# A Three-Helix Minibinder Against Cas1

The binder covers a largely helical surface on the CRISPR-associated protein Cas1 from Gammaproteobacteria. Aromatic and aliphatic side chains lie among asparagines there, bordered by loops and charged residues. The structures and binding effects described here all come from computation, not measurement.

Target sequence: MGNKALNYGYAILTSYIWNALLNAGLEPYCGFLHTTRAGKPSLVLDIMEEYRAWVVDRTVIKLRTQLNGKSDLTPAIKKKIITDIHKTFNTKYHYRKRKMRLESILQRQVYHLAGYFSADKKYKSYRFRW

Starting binder sequence: NEALDDEIEIRRLANEQVIARLERQARAAAGDPDRSVVVRYKLRLFRIMLRLIGEIREPADIEEFKARVLGHLARITREMRAELARERAARAQ

Backbone model:
């Protein structure tokens, strides 16, 4: 059950990241992101590592008692995972000297990646405070 | 199929969040011509994407959807850049 819930949550996170890349004018799977410095097979996977623990793993852990004893994800459990992840993305977190929704933080980090590939600026991954 | 239904719902909800954010940004961009152009073209892209998500009927449509999105991204990016260039040229006169 836990692996199925994690994979479902990762699909949701992947969709958020895919949209953030498109909003920044980047192709999610190839095309924009391969410079002499970039040999990475998937930008979505790299970005995902910055957010997966806080957005997905934490959500599944919070729901673990509701997942226990079940062999499959019910529609109700799926809706709860979606709802909790959406809530996380709409929650404000510290970013630099401000607070803003996590969806906006993700978008700004993706813009920094676009600047990194265009302008040789150093990219600094986002860190959550536990 | 359940997996397809999940993917469609996930993509629709995530897309709707971006549209809502861009709509807020459009209101905030009043008085900034470059920002207004950029937000307008991004809204156009994500509204097209939302419509295309609604056209997915079978798993094979996912790859077609992705290909169509990339085509629209390229076209809309070109149109946006052309309008930004015209806006900037007009202000420089």
């Amino acid at each position: 059950m836990g692996n199925k819930a994690l994979n479902y949550g990762y699909a949701i996170l992947t969709s958020y990241i895919w949209n953030a890349l498109l909003n920044a004018g980047l192709e999610p799977y190839c095309g924009f992101l391969h410079t002499t410095r970039a040999g990475k097979p998937s930008l979505v996977l790299d970005i995902m590592e910055e957010y997966r623990a806080w957005v997905v793993d934490r959500t599944v852990i919070k729901l673990r008692t509701q997942l226990n004893g079940k062999s499959d994800l019910t529609p109700a459990i799926k809706k709860k995972i979606i709802t909790d992840i959406h809530k996380t993305f709409n929650t404000k977190y510290h970013y630099r000297k401000r607070k803003m929704r996590l969806e906006s933080i993700l978008q700004r980090q993706v813009y920094h990646l676009a600047g990194y590939f265009s302008a040789d600026k150093k990219y600094k991954s986002y860190r959550f405070r536990w | 199929n359940e997996a397809l239904d999940d993917e469609i719902e996930i993509r629709r909800l995530a897309n709707e969040q971006v549209i809502a954010r861009l709509e807020r940004q459009a209101r905030a961009a009043a008085g900034d011509p470059d920002r207004s152009v950029v937000v307008r073209y991004k809204l156009r892209l994500f509204r097209i994407m939302l419509r295309l998500i609604g056209e997915i009927r079978e798993p094979a449509d996912i790859e077609e959807f992705k290909a169509r999105v990339l085509g629209h991204l390229a076209r809309i990016t070109r149109e946006m850049r052309a309008e930004l260039a015209r806006e900037r040229a007009a202000r420089a006169q």

Binder helix 1 runs from target Lys78 and Tyr8, past Ile12 and Tyr16, to Glu103. Helices 2 and 3 cover target Trp18, Asn19, Leu22, Asn23 and the following loop. Each mutant is made from, and compared with, the best design so far, called the template.

## Along helix 1

The first mutant changes binder arginine 11 to valine and asparagine 15 to serine. Predicted affinity is far lower. Arg11 only grazes target Ser15 and Trp18, as Asn15 does target Asn19, yet the mutant cannot be placed reliably. Such light contacts do not explain the loss, and neither replacement can be blamed alone.

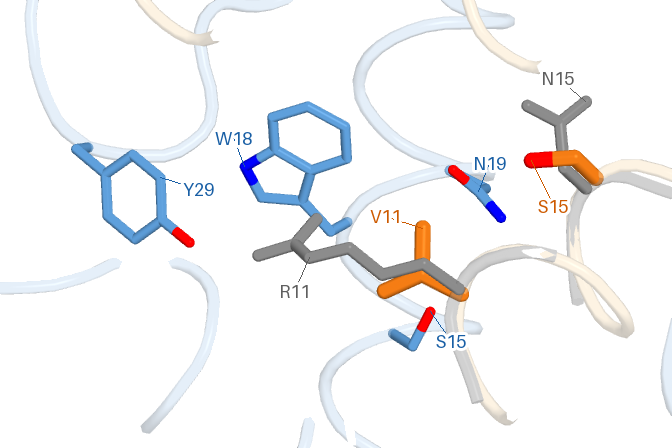
Arginine 11 to valine and asparagine 15 to serine, overlaid on the template pose, with old side chains gray, new ones orange, and target Ser15, Trp18 and Asn19 blue. In every panel, a dashed line is a polar contact in that particular model; the text follows the consensus of the predictions, so the two can differ.

Changing isoleucine 10 to serine is predicted to weaken binding greatly. Ile10 nestles against target Tyr8, Ala11 and Ile12, whereas the mutant has no dependable binding mode. Small, polar serine probably leaves this hydrophobic patch poorly covered.

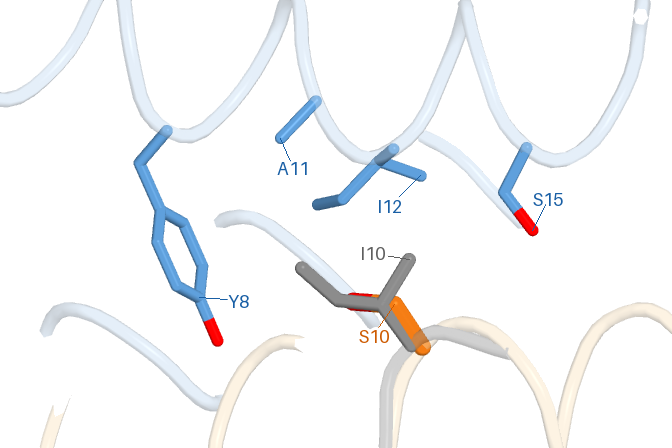
Isoleucine 10 to serine, overlaid on the template pose near target Tyr8, Ala11 and Ile12.

With arginine 21 to alanine, computed binding goes down. Arg21 lies against target Glu103 and Gln107, forming a salt bridge with the first and a hydrogen bond with the second. A methyl group can supply neither, which may be why the mutant's position is uncertain.

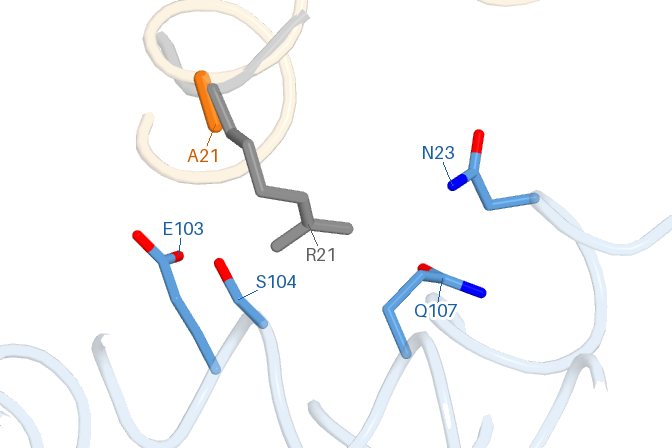
Arginine 21 to alanine, overlaid on the template pose near target Glu103 and Gln107.

## Helix 3 and the hydrophobic patches

Threonine 77 to histidine, in helix 3, is expected to enhance affinity. Neither side chain touches the target consistently, so the contacts leave the gain unexplained. His77 enters the template.

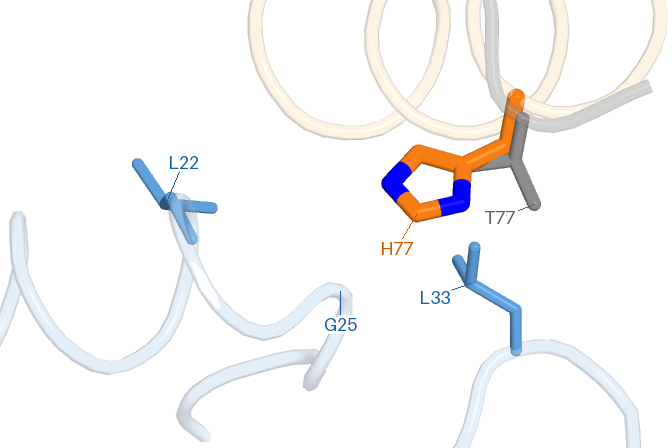
Threonine 77 to histidine, with target Leu22, Gly25 and Leu33.

The mutant combining isoleucine 10 to tryptophan with arginine 81 to asparagine is expected to be a much weaker binder. No convincing complex emerges. Arg81, in helix 3, has no regular target partner, so a likely cause is that the bulky indole cannot fit where Ile10 meets target Tyr8, Ala11 and Ile12, although the two effects are not separated.

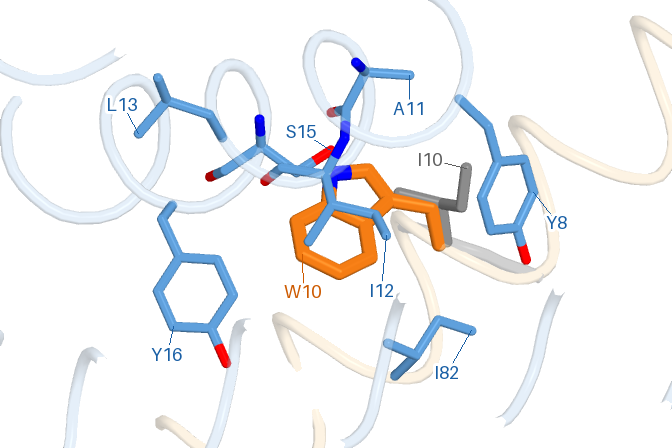
Isoleucine 10 to tryptophan, overlaid on the template pose near target Tyr8, Ile12 and Tyr16.

Changing phenylalanine 65 to glutamine and valine 69 to proline sends computed binding sharply down. Both original helix 3 residues rest on target Trp18, and Val69 also meets target Leu22. The mutant has no settled pose, plausibly because glutamine removes an aromatic face while proline disturbs the helix.

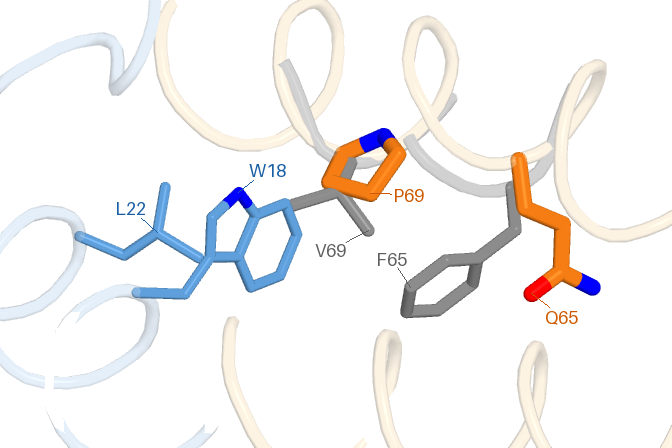
Phenylalanine 65 to glutamine and valine 69 to proline, overlaid on the template pose near target Trp18 and Leu22.

## The central face and its edges

Glutamate 23 to glutamine, together with methionine 49 to glutamine, is predicted to strengthen binding greatly. Binder position 23, in helix 1, makes no lasting contact in either form. In helix 2, Met49 leans on target Trp18 and Leu22, whereas Gln49 hydrogen bonds to target Trp18 and Asn19. An amide may suit this spot because both partners offer polar groups, though the pair of replacements shares the credit.

The binder also shifts: Leu70 moves from target Glu27 to Trp18, Arg21 loses its packing against target Glu103, and Lys42 loses its hydrogen bond to target Tyr111. Both glutamines are carried forward.

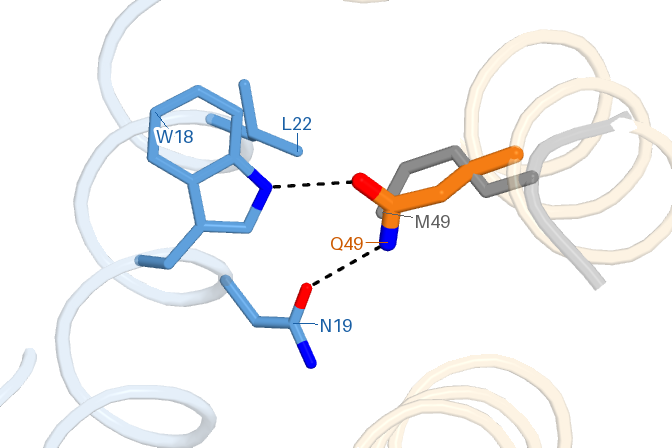
Methionine 49 to glutamine, with target Trp18, Asn19 and Leu22.

Glutamate 2 to aspartate, paired with histidine 77 to threonine, leaves predicted affinity about the same. Glu2 forms a salt bridge with target Lys78, while the shorter Asp2 lacks it and sits near the like-charged target Asp72. His77, which in this template touches target Leu26, gives way to a threonine against target His34. Neither original contact appears indispensable, and the template stays.

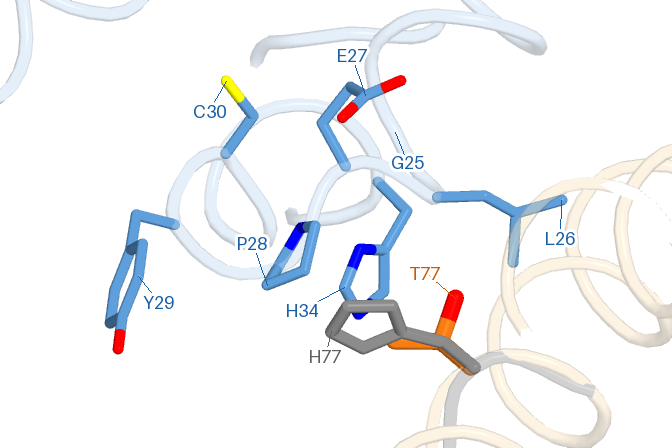
Histidine 77 to threonine, with target Leu26 and His34.

Predicted affinity is far lower after changing isoleucine 10 to tyrosine. The fit against target Tyr8, Ala11 and Ile12 gives way to an unresolved pose. Taken with serine and tryptophan, this suggests that the patch selects for moderate size as well as hydrophobicity.

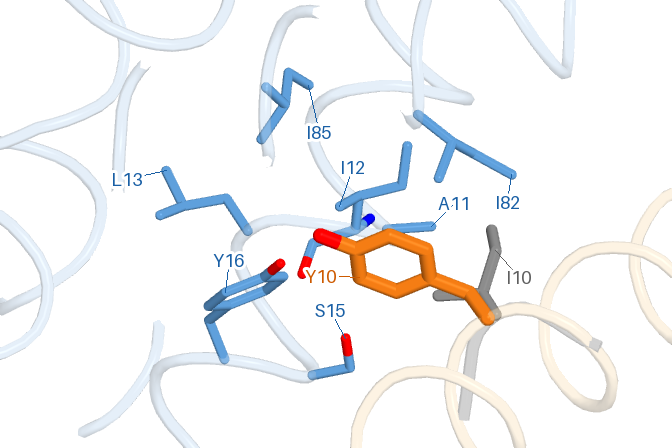
Isoleucine 10 to tyrosine, overlaid on the template pose near target Ala11, Ile12 and Tyr16.

Asparagine 15 to leucine with alanine 74 to asparagine is expected to reduce affinity. Position 15 brushes target Asn19 either way, and position 74 loses a faint contact with target His34. As the binder moves, Lys42 regains target Tyr111, but Gln49 loses its hydrogen bond to target Asn19 and Leu70 leaves target Trp18 for Tyr29. These indirect losses may account for the decline.

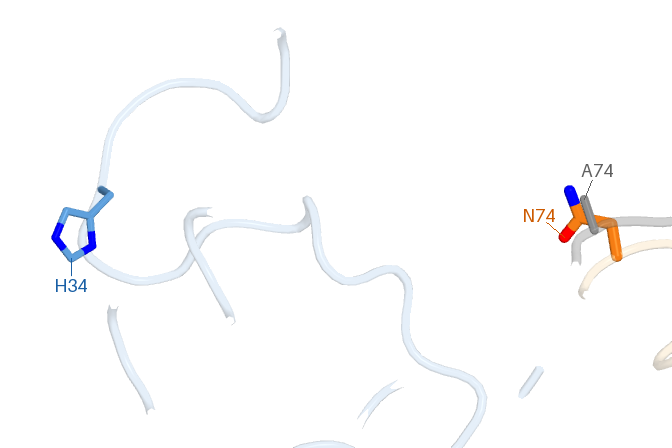
Alanine 74 to asparagine, with target His34.

## Around target Asn23

Computed binding falls steeply when glutamate 2 to asparagine accompanies lysine 42 to threonine. In the template, Glu2 pairs with target Lys78. Lys42, in helix 2, hydrogen bonds to target Asn23, including its backbone, lies against Asn23 and Leu26, and forms a salt bridge with target Glu27. The short, neutral replacements probably cannot sustain this network, and no trustworthy pose results.

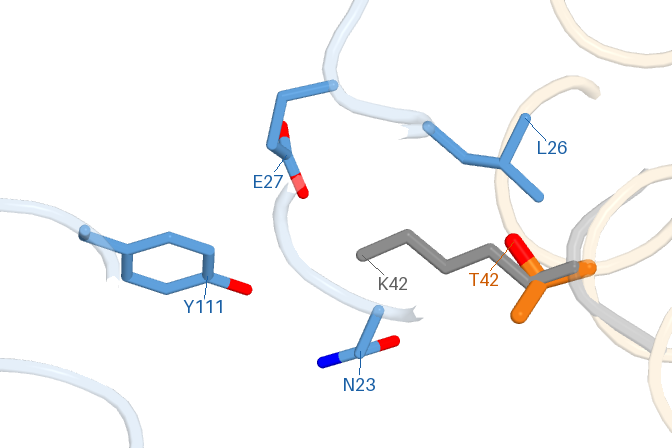
Lysine 42 to threonine, overlaid on the template pose near target Asn23, Leu26 and Glu27.

Valine 18 to tyrosine, in helix 1, makes little difference to computed binding. Tyrosine keeps valine's contact with target Asn19, reaches target Asn23 and hydrogen bonds to target Gln107. A shift also brings Ala14 against target Ser15 and Tyr16, and Lys42 to target Tyr111. There seems to be room for a ring, but the added contacts bring no clear benefit, and Val18 stays.

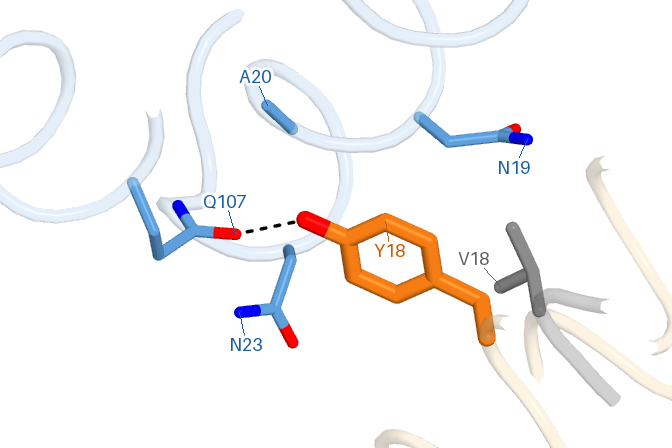
Valine 18 to tyrosine, with target Asn19, Asn23 and Gln107.

The mutant with lysine 42 to arginine and phenylalanine 46 to histidine is expected to bind about as well as the template. Arg42 keeps the bond to the target Asn23 backbone and trades target Leu26 and Glu27 for Tyr111. His46 covers target Asn19 and Leu22 as Phe46 does, but misses Asn23. The pose adjusts, adding packing at binder Ala14 and Arg21. Preserving a long cation and a flat ring may be enough here, but neither replacement is retained.

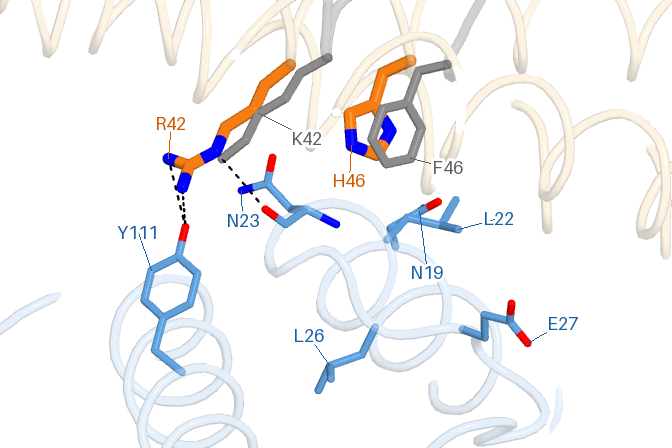
Lysine 42 to arginine and phenylalanine 46 to histidine, with target Asn19, Leu22, Asn23 and Tyr111.

## The target loop and the opposite flank

Glutamine 17 to leucine plus leucine 45 to asparagine is predicted to weaken binding severely. Gln17 rests against target His86 and Leu45 against target Leu26, but the mutant's placement is unclear. Losing hydrophobic cover on the loop could be responsible, as could losing a polar neighbor for the histidine.

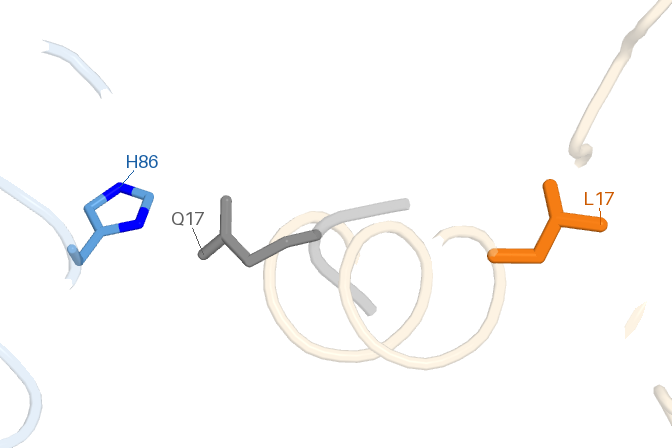
Glutamine 17 to leucine, overlaid on the template pose near target His86.

Aspartate 6 to proline is expected to give a far weaker binder. Asp6 touches target Tyr8 and Lys78 and forms a salt bridge with the lysine. Proline removes the charge and may distort helix 1, consistent with the lack of a well-defined complex.

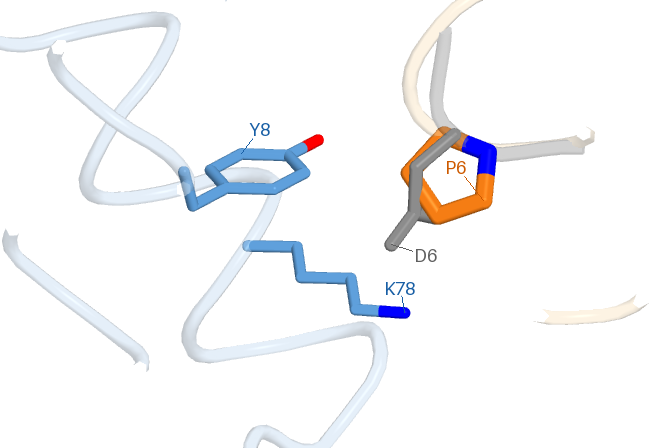
Aspartate 6 to proline, overlaid on the template pose near target Tyr8 and Lys78.

With leucine 84 to lysine and arginine 88 to lysine, predicted affinity is essentially unchanged. Leu84 contacts target Pro28 and Arg88 hydrogen bonds to target Tyr29, while neither lysine finds a steady partner. The shifted binder does regain the bond from Lys42 to target Tyr111. This end of helix 3 seems to contribute little, and the template stands.

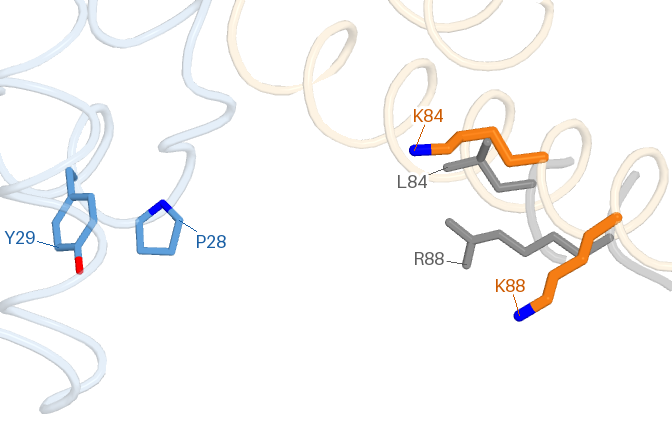
Leucine 84 to lysine and arginine 88 to lysine, with target Pro28 and Tyr29.

Combining leucine 45 to arginine with isoleucine 76 to phenylalanine is expected to reduce affinity greatly. Both original side chains press on target Leu26, and the mutant cannot be positioned with confidence. A charge and a larger ring may fit poorly in this aliphatic cluster.

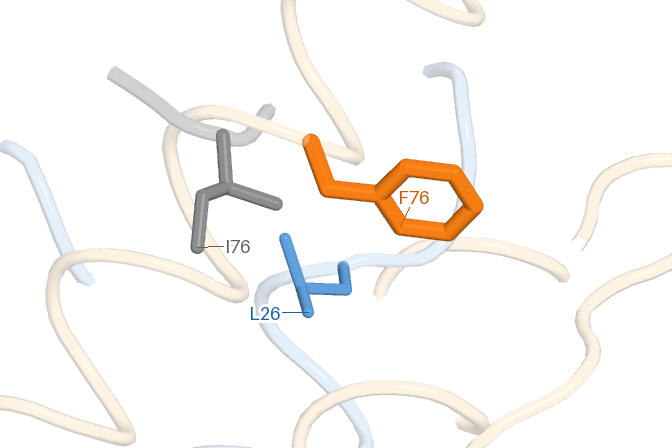
Isoleucine 76 to phenylalanine, overlaid on the template pose near target Leu26.

After leucine 70 to lysine and leucine 73 to proline, computed binding goes down. Leu70 covers target Trp18, whereas Lys70 merely skims target Glu27. Position 73 slides from target Gly25 and Leu26 to Leu22 and Gly25. Binder Arg11 and Leu45 gain packing, but Asp6 loses its packing against target Lys78, and Gln49 loses its hydrogen bonds. Proline may bend helix 3 and so help displace the central contacts.

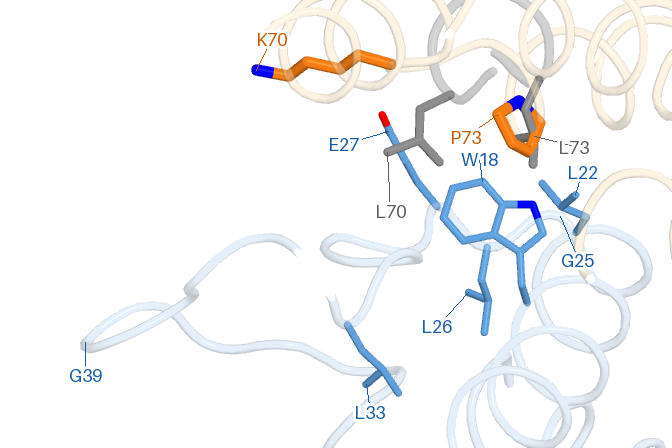
Leucine 70 to lysine and leucine 73 to proline, with target Trp18, Leu22, Gly25, Leu26 and Glu27.

With arginine 11 to valine and leucine 13 to phenylalanine, both in helix 1, predicted affinity is higher. Position 11 remains marginal, grazing target Ser15 but no longer Trp18. Phe13 keeps leucine's contact with target Ile82 and extends to target His86. The pose shifts so that Ala14 meets target Ser15 and Tyr16, and Lys42 hydrogen bonds to target Tyr111. The broader ring is a plausible source of the gain, although it is not tested alone. Both replacements are kept.

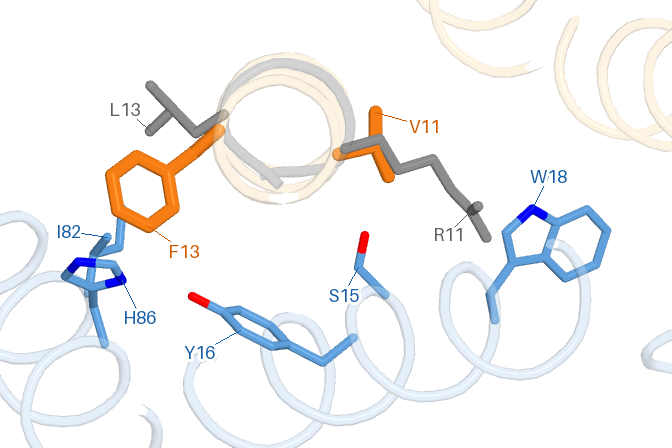
Arginine 11 to valine and leucine 13 to phenylalanine, with target Ser15, Trp18, Ile82 and His86.

## The whole interface

This last mutant is the best design overall, with a confidently modelled interface and far higher predicted affinity than the start. It carries Val11, Phe13, Gln23, Gln49 and His77.

Final binder sequence: NEALDDEIEIVRFANEQVIARLQRQARAAAGDPDRSVVVRYKLRLFRIQLRLIGEIREPADIEEFKARVLGHLARIHREMRAELARERAARAQ

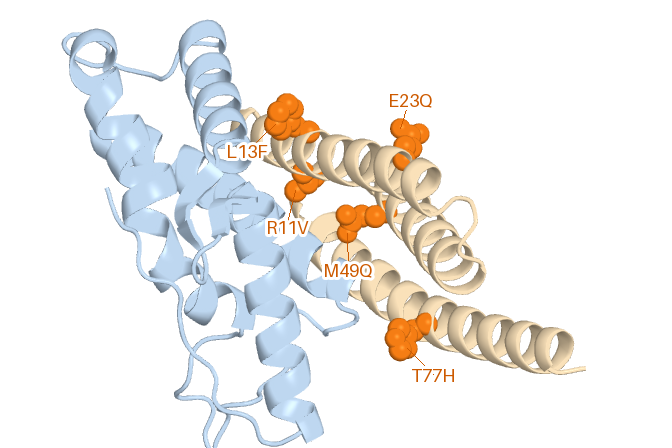
The final complex, with the target pale blue, the binder pale orange, and side chains that differ from the start as orange spheres.

On binder helix 1, the predictions favor a medium-sized aliphatic side chain at position 10, against target Tyr8, Ala11 and Ile12. They also favor an acid at position 6 facing target Lys78, arginine at 21 facing target Glu103, and probably an aromatic ring at 13 spanning target Ile82 and His86.

On helices 2 and 3, the evidence comes mostly from paired replacements. It points to a long cation at binder position 42 beside target Asn23, a ring at 46 over target Asn19 and Leu22, and an amide at 49 that hydrogen bonds to target Trp18 and Asn19. Hydrophobic residues at binder positions 45, 65, 69, 70, 73 and 76 appear to suit the surface from target Trp18 to Leu26.

The predictions argue against serine or large aromatics at binder position 10, prolines in the contacting helices, shortened cations at 21 and 42, and polar replacements of the hydrophobic side chains at 45, 65 and 70.